Target, the phage gp6-like head-tail connector protein from Bacillales: MELETLKKHLKVSHSMEDDVIKDYYDWAEAEIKDSVSTSPTRNESFFKDNKIYERACVMLTAHYFEQRIAYSDVQLSEVNDSVTSAIQKLRGSYYES

Starting binder: SREIDALRKQVERLIRKVERYPLKHGKQFLFDLGAQQKLLDALEKQQEEYKRKGPKAEYSKEELEEFLKQLVREIDGIERAIDREVREVLN

All structures and binding changes described here are computational predictions, not experimental observations.

## Step 1: E74K and R80Y

With E74K and R80Y, both in binder helix 3, predicted affinity decreases sharply. E74 forms a salt bridge with target R68, whereas lysine reaches target E17 but brings its positive charge close to R68. Tyrosine at 80 gives up a salt bridge to target D73 and finds no lasting partner. Repulsion and the lost pairing may both contribute. The starting design remains the template for further substitutions.

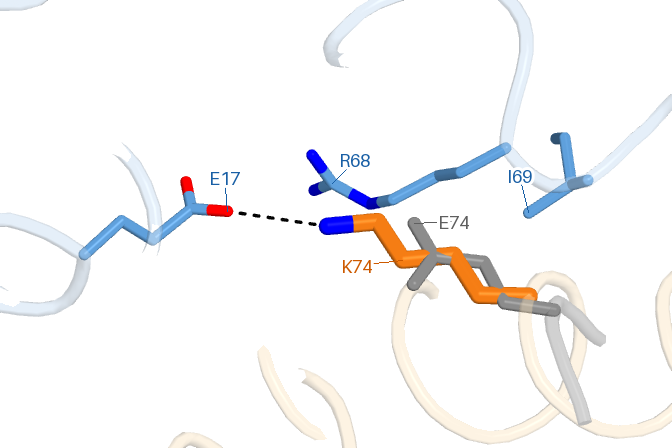
E74K near target E17, R68 and I69, with the old side chain gray, the new one orange and target residues blue. Only one of the repeated predictions is pictured each time, with dashes for its possible hydrogen bonds; a bond that most other predictions lack is treated as absent in the text.

## Step 2: Q36Y

Q36Y, in helix 2, outperforms the template in silico. Glutamine only grazes target R68, while tyrosine lies against R68 and Y71 and hydrogen-bonds to the R68 backbone. The ring probably helps by covering these side chains while its hydroxyl fixes it in place. This variant becomes the template.

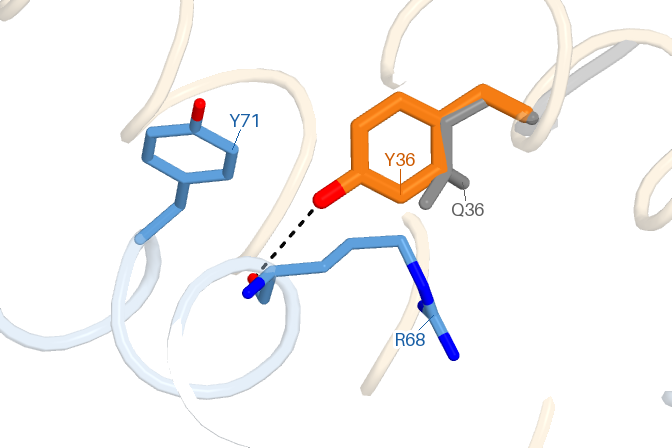
Q36Y beside target R68 and Y71.

## Step 3: Q28E and E74M

The modelled interface deteriorates when Q28E in helix 2 is combined with E74M. Q28 rests against target W27, which glutamate only skims. Methionine at 74 touches target R68 and I69 but cannot keep the salt bridge to R68. Either loss could be responsible, and neither substitution is retained.

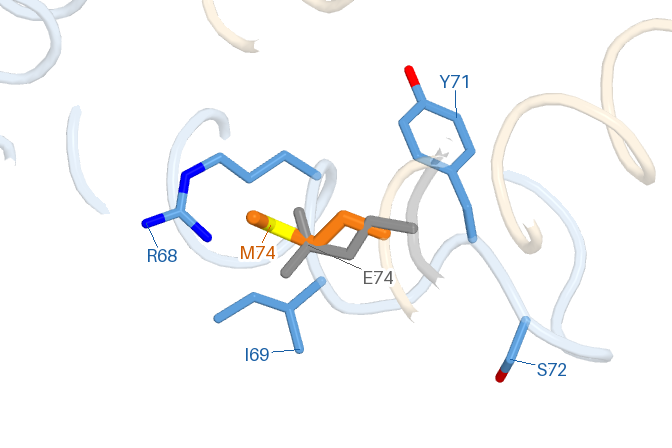
E74M with target R68, I69, Y71 and S72.

## Step 4: R2P and A42Q

Computed binding goes up with R2P in helix 1 and A42Q in helix 2. Position 2 makes no lasting target contact as either residue. At 42, glutamine reaches target loop residue M16, which alanine scarcely meets, and binder L43 now joins it there. Fuller enclosure of the methionine is a plausible cause, though the substitutions are not tested separately. Both enter the template.

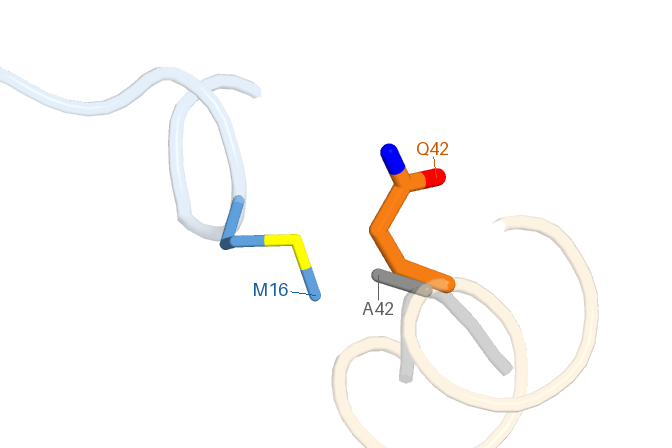
A42Q next to target M16.

## Step 5: R80M

R80M leaves predicted affinity essentially unchanged. In this template, R80 no longer has its initial salt bridge and merely brushes target Y71, S72 and V74. Methionine makes no persistent contact, but there seems to be little to lose. The template keeps arginine.

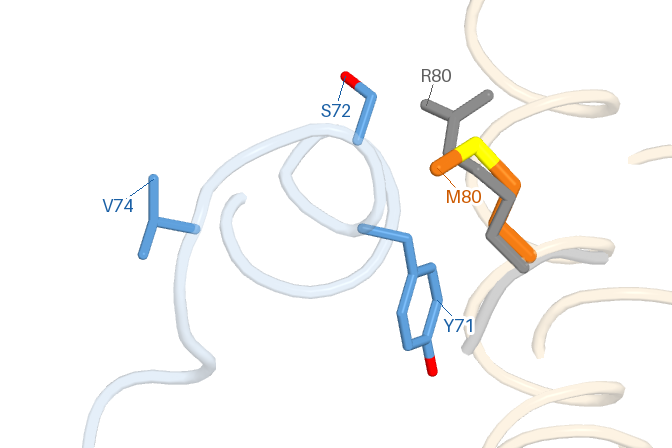
R80M with target Y71, S72 and V74.

## Step 6: L39H and I78V

Pairing L39H in helix 2 with I78V in helix 3 is expected to hurt considerably. Leucine lies against target E17 and V20; histidine hydrogen-bonds to E17 and touches M16 but leaves V20. The smaller valine at 78 still meets target Y71, while binder Y36 loses its bond to the target backbone. The new polar contact may be poor compensation for disturbed hydrophobic packing, and the pair is discarded.

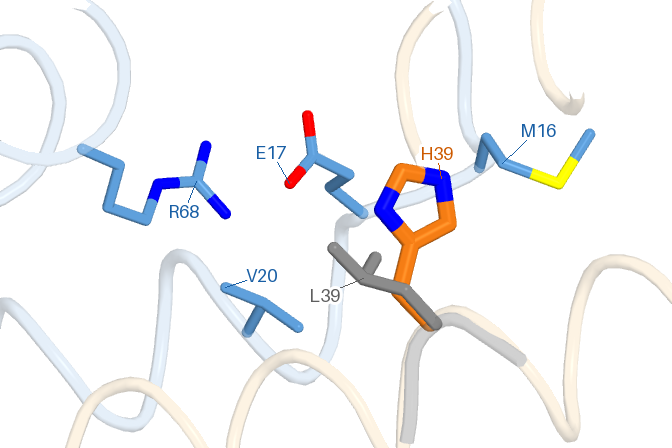
L39H among target M16, E17, V20 and R68.

## Step 7: F31Y and Q46L

A variant with F31Y and Q46L, both in helix 2, underperforms in silico. F31 nestles against target D23, Y24 and W27, but tyrosine retains only W27, perhaps because its hydroxyl does not fit. Leucine at 46 largely loses the glutamine's contact with target M16, as does binder L43. Packing thus thins at both sites, and the template stands.

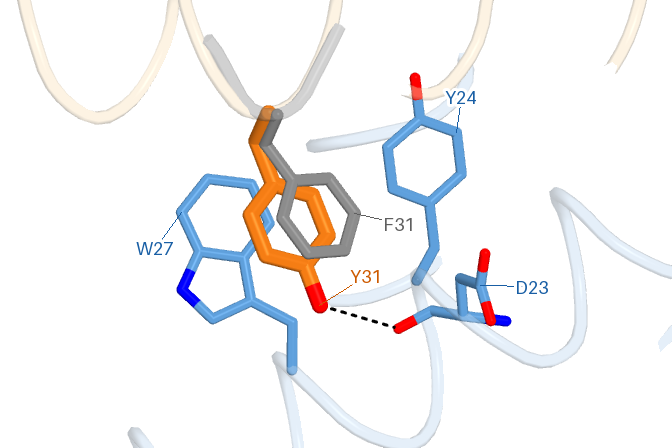
F31Y against target D23, Y24 and W27.

## Step 8: R84E

Predicted affinity increases with R84E, toward the end of helix 3. Arginine makes only glancing contact with target V74, glutamate has no regular target partner, and binder A81 loses touch with target Y71. These contacts do not explain the gain. R84E is carried into the template.

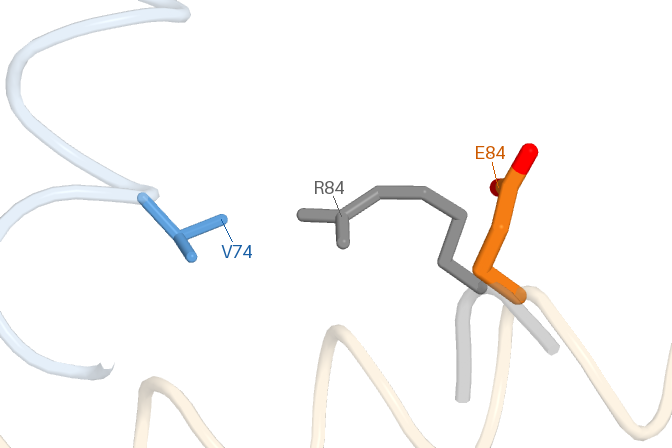
R84E near target V74.

## Step 9: F31Y and K38Y

Computed binding goes down steeply when F31Y is joined by K38Y in helix 2. Tyrosine at 31 again keeps target W27 but loses D23 and Y24. Tyrosine at 38 still touches target V20, but trades the lysine's salt bridge with D23 for a hydrogen bond to D19. Binder Q42 and L43 also part from target M16. Leaving D23 without either former partner may be especially costly. Neither substitution is adopted.

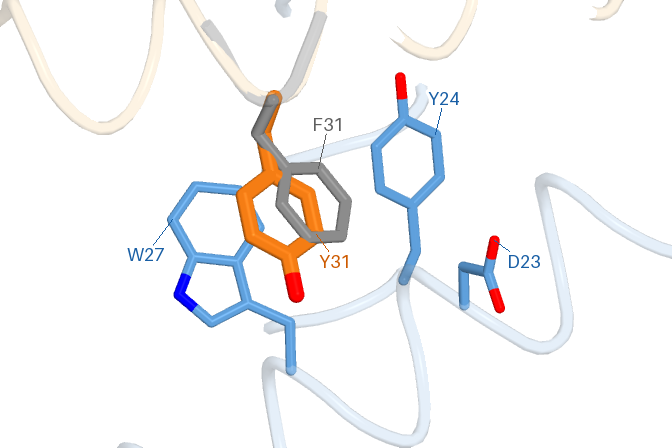
F31Y with target D23, Y24 and W27.

## Step 10: Q42N

The modelled interface is about as good with Q42N as without it. Glutamine leans on target M16, while the shorter asparagine hydrogen-bonds to the M16 backbone and to target D19. Polar bonds appear to replace packing at roughly equal value, so Q42 stays.

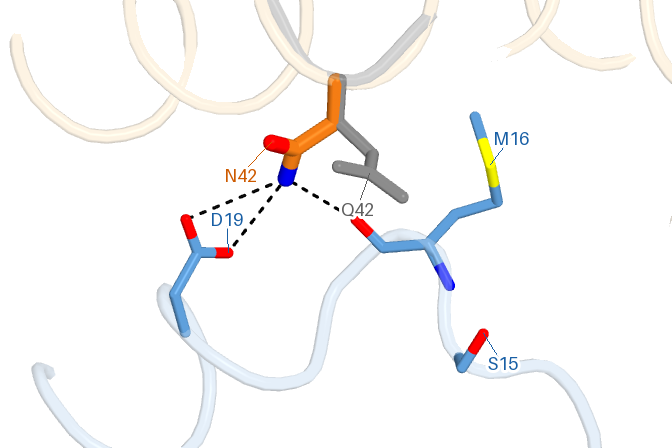
Q42N beside target S15, M16 and D19.

## Step 11: D76G and G77F

Together, D76G and G77F in helix 3 are expected to hurt. Position 76 stays clear of the target either way. Phenylalanine at 77 turns a marginal contact with target Y71 into packing against Y71 and S72, but binder K38 loses target V20 and binder F67 loses target E17. The ring may shift the binder, or the new glycine may loosen the helix. The template is unchanged.

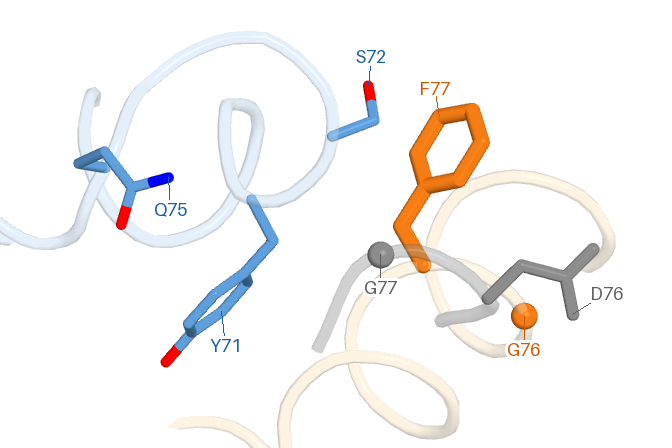
G77F and D76G, shown with target Y71, S72 and Q75.

## Step 12: F67M

F67M, in helix 3, underperforms the template in silico. Phenylalanine spans target M16 and E17, whereas methionine reaches only M16, and binder L43 slips away from that residue. A broad, rigid ring seems to support packing around this loop better than a flexible chain does. F67 is kept.

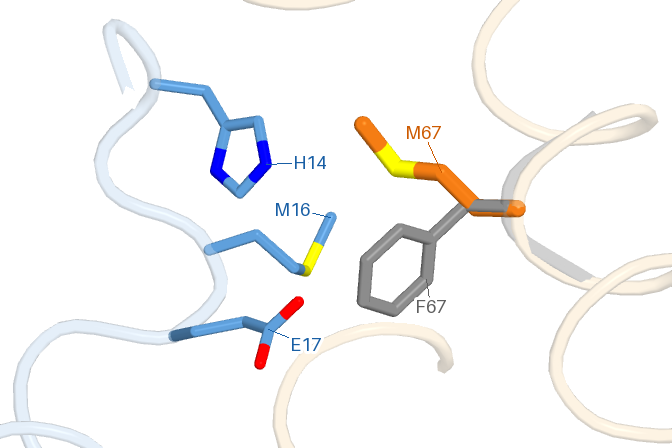
F67M near target H14, M16 and E17.

## Step 13: D32E and R73S

With D32E in helix 2 and R73S in helix 3, the modelled interface deteriorates markedly. D32 hydrogen-bonds to target Y24 and Y71; glutamate keeps the Y24 bond but loses that to Y71. Nearby, binder Q28 and F31 lose target W27 and D23, respectively. Serine at 73 also gives up the arginine's contact with target S72. The longer acid may upset a closely spaced network, although its share of the loss is not isolated. Both are set aside.

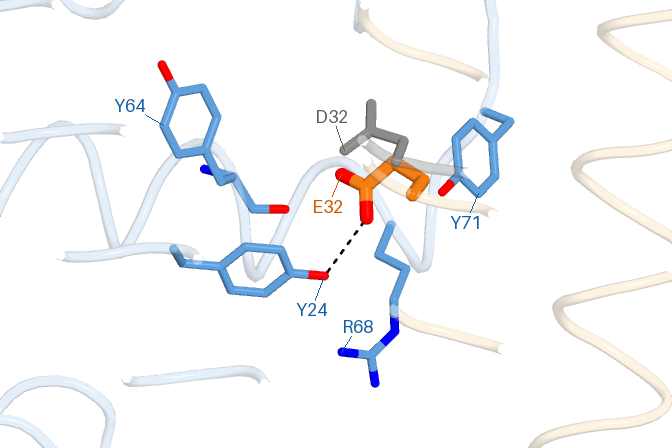
D32E among target Y24, Y64, R68 and Y71.

## Step 14: K27R

Computed binding holds steady with K27R in helix 2. Lysine and arginine each form a salt bridge with target E31, suggesting that the positive charge matters more than the shape of the group carrying it. The template retains lysine.

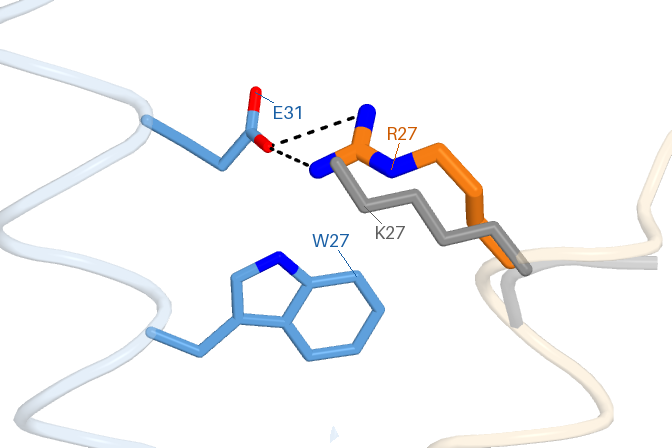
K27R with target W27 and E31.

## Step 15: E58Q

E58Q, in a binder loop, makes no appreciable difference to predicted affinity. Glutamate hydrogen-bonds to target S15, which glutamine hardly reaches. That bond probably adds little, as is common where water competes for polar groups. E58 remains.

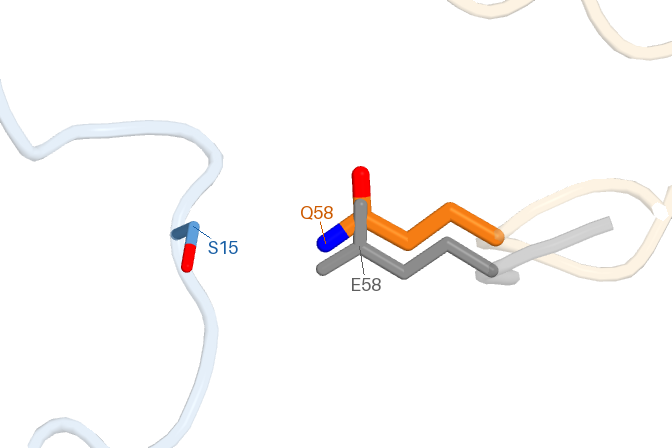
E58Q next to target S15.

## Step 16: E74Q

The E74Q variant performs on a par with the template in silico. Glutamine replaces the salt bridge to target R68 with a hydrogen bond and preserves the contact with target I69. A neutral hydrogen-bond acceptor therefore seems sufficient here. The template keeps glutamate.

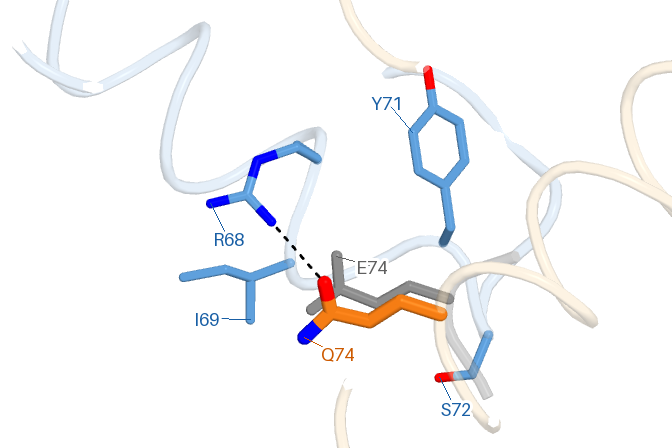
E74Q with target R68, I69, Y71 and S72.

## Step 17: F29S and E74L

Predicted affinity decreases greatly with F29S in helix 2 and E74L. The model cannot place this variant on the target reliably, so its contacts are unknown. In the template, F29 lies against target Y71 and E74 pairs with target R68. Serine lacks the ring and leucine the polar group, so either could undermine this region. The pair is dropped.

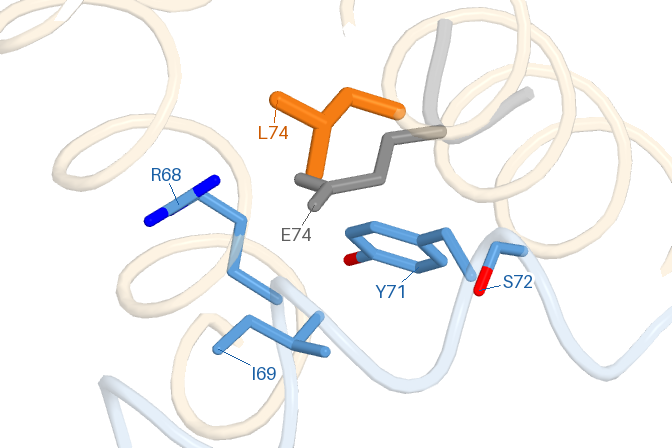
E74L with target R68, I69, Y71 and S72, the variant superimposed on the template's pose.

## Step 18: R73M

R73M is expected neither to help nor to hurt. Methionine rests against target S72 just as arginine does, which suggests that this contact depends on a long side chain and not on charge. Binder R73 stays in the template.

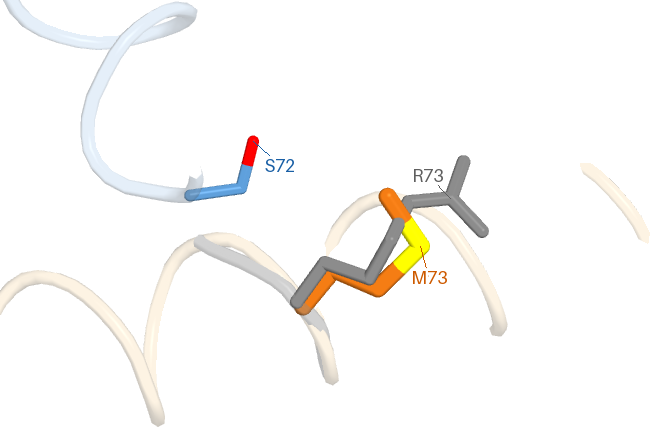
R73M beside target S72.

## Step 19: I78Y

Computed binding goes down substantially with I78Y. Isoleucine sits against target Y71, but tyrosine meets target R68 instead. Binder D32 loses both its hydrogen bond and its packing with Y71, and binder Y36 loses its bond to the R68 backbone. Binder R80 regains a salt bridge with target D73, apparently too little to compensate. The ring is probably too bulky for this site, and I78 is retained.

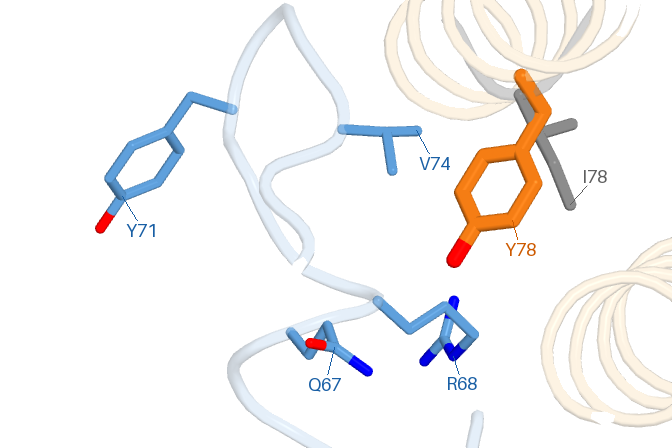
I78Y among target Q67, R68, Y71 and V74.

## What the target favors

The best design is the template from step 8, carrying R2P, Q36Y, A42Q and R84E. It far outperforms the starting binder in silico, and its interface is modelled with confidence.

Final binder: SPEIDALRKQVERLIRKVERYPLKHGKQFLFDLGAYQKLLDQLEKQQEEYKRKGPKAEYSKEELEEFLKQLVREIDGIERAIDEEVREVLN

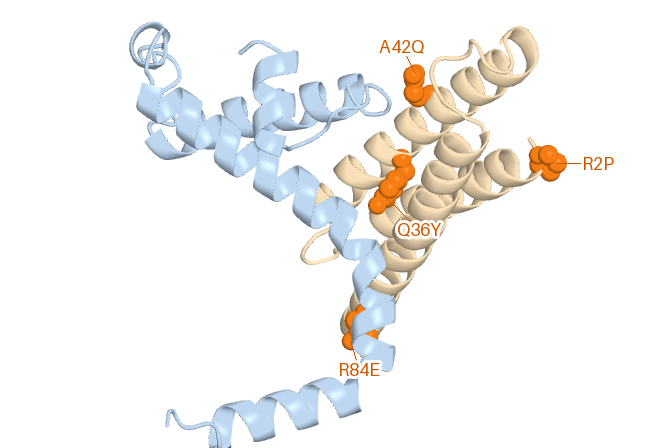
The final complex, with the target pale blue, the binder pale orange and side chains that differ from the start as orange spheres.

Around target Y24, R68 and Y71, the predictions favor closely fitted side chains. Binder position 36 benefits from tyrosine, which both covers the target and bonds to its backbone, while 78 suits the compact isoleucine. The short acid D32 links the target tyrosines, and F29 lies against Y71. Position 74 accepts glutamate or glutamine as a partner for R68.

Along the target helix bearing V20, D23 and W27, the favored binder has F31 and L39 for hydrophobic packing, Q28 against W27, and positive charges at 38 and 27 facing target D23 and E31. At the target loop, M16 is enclosed by binder Q42, L43, Q46, Y59 and F67. The predictions prefer phenylalanine to methionine at 67 and allow either amide at 42. Positions 58, 73 and 80 tolerate the single substitutions tried, and glutamate is favored over arginine at 84 for reasons that remain unclear.

The clearest things to avoid are a bulky ring at 78 and the loss of the ring at 67. The predictions also caution against tyrosine at 31 or 38, a longer acid at 32, histidine at 39, serine at 29, and a positive or nonpolar residue at 74, though these appear only alongside other substitutions. Throughout, a new contact is best judged together with the existing ones it displaces.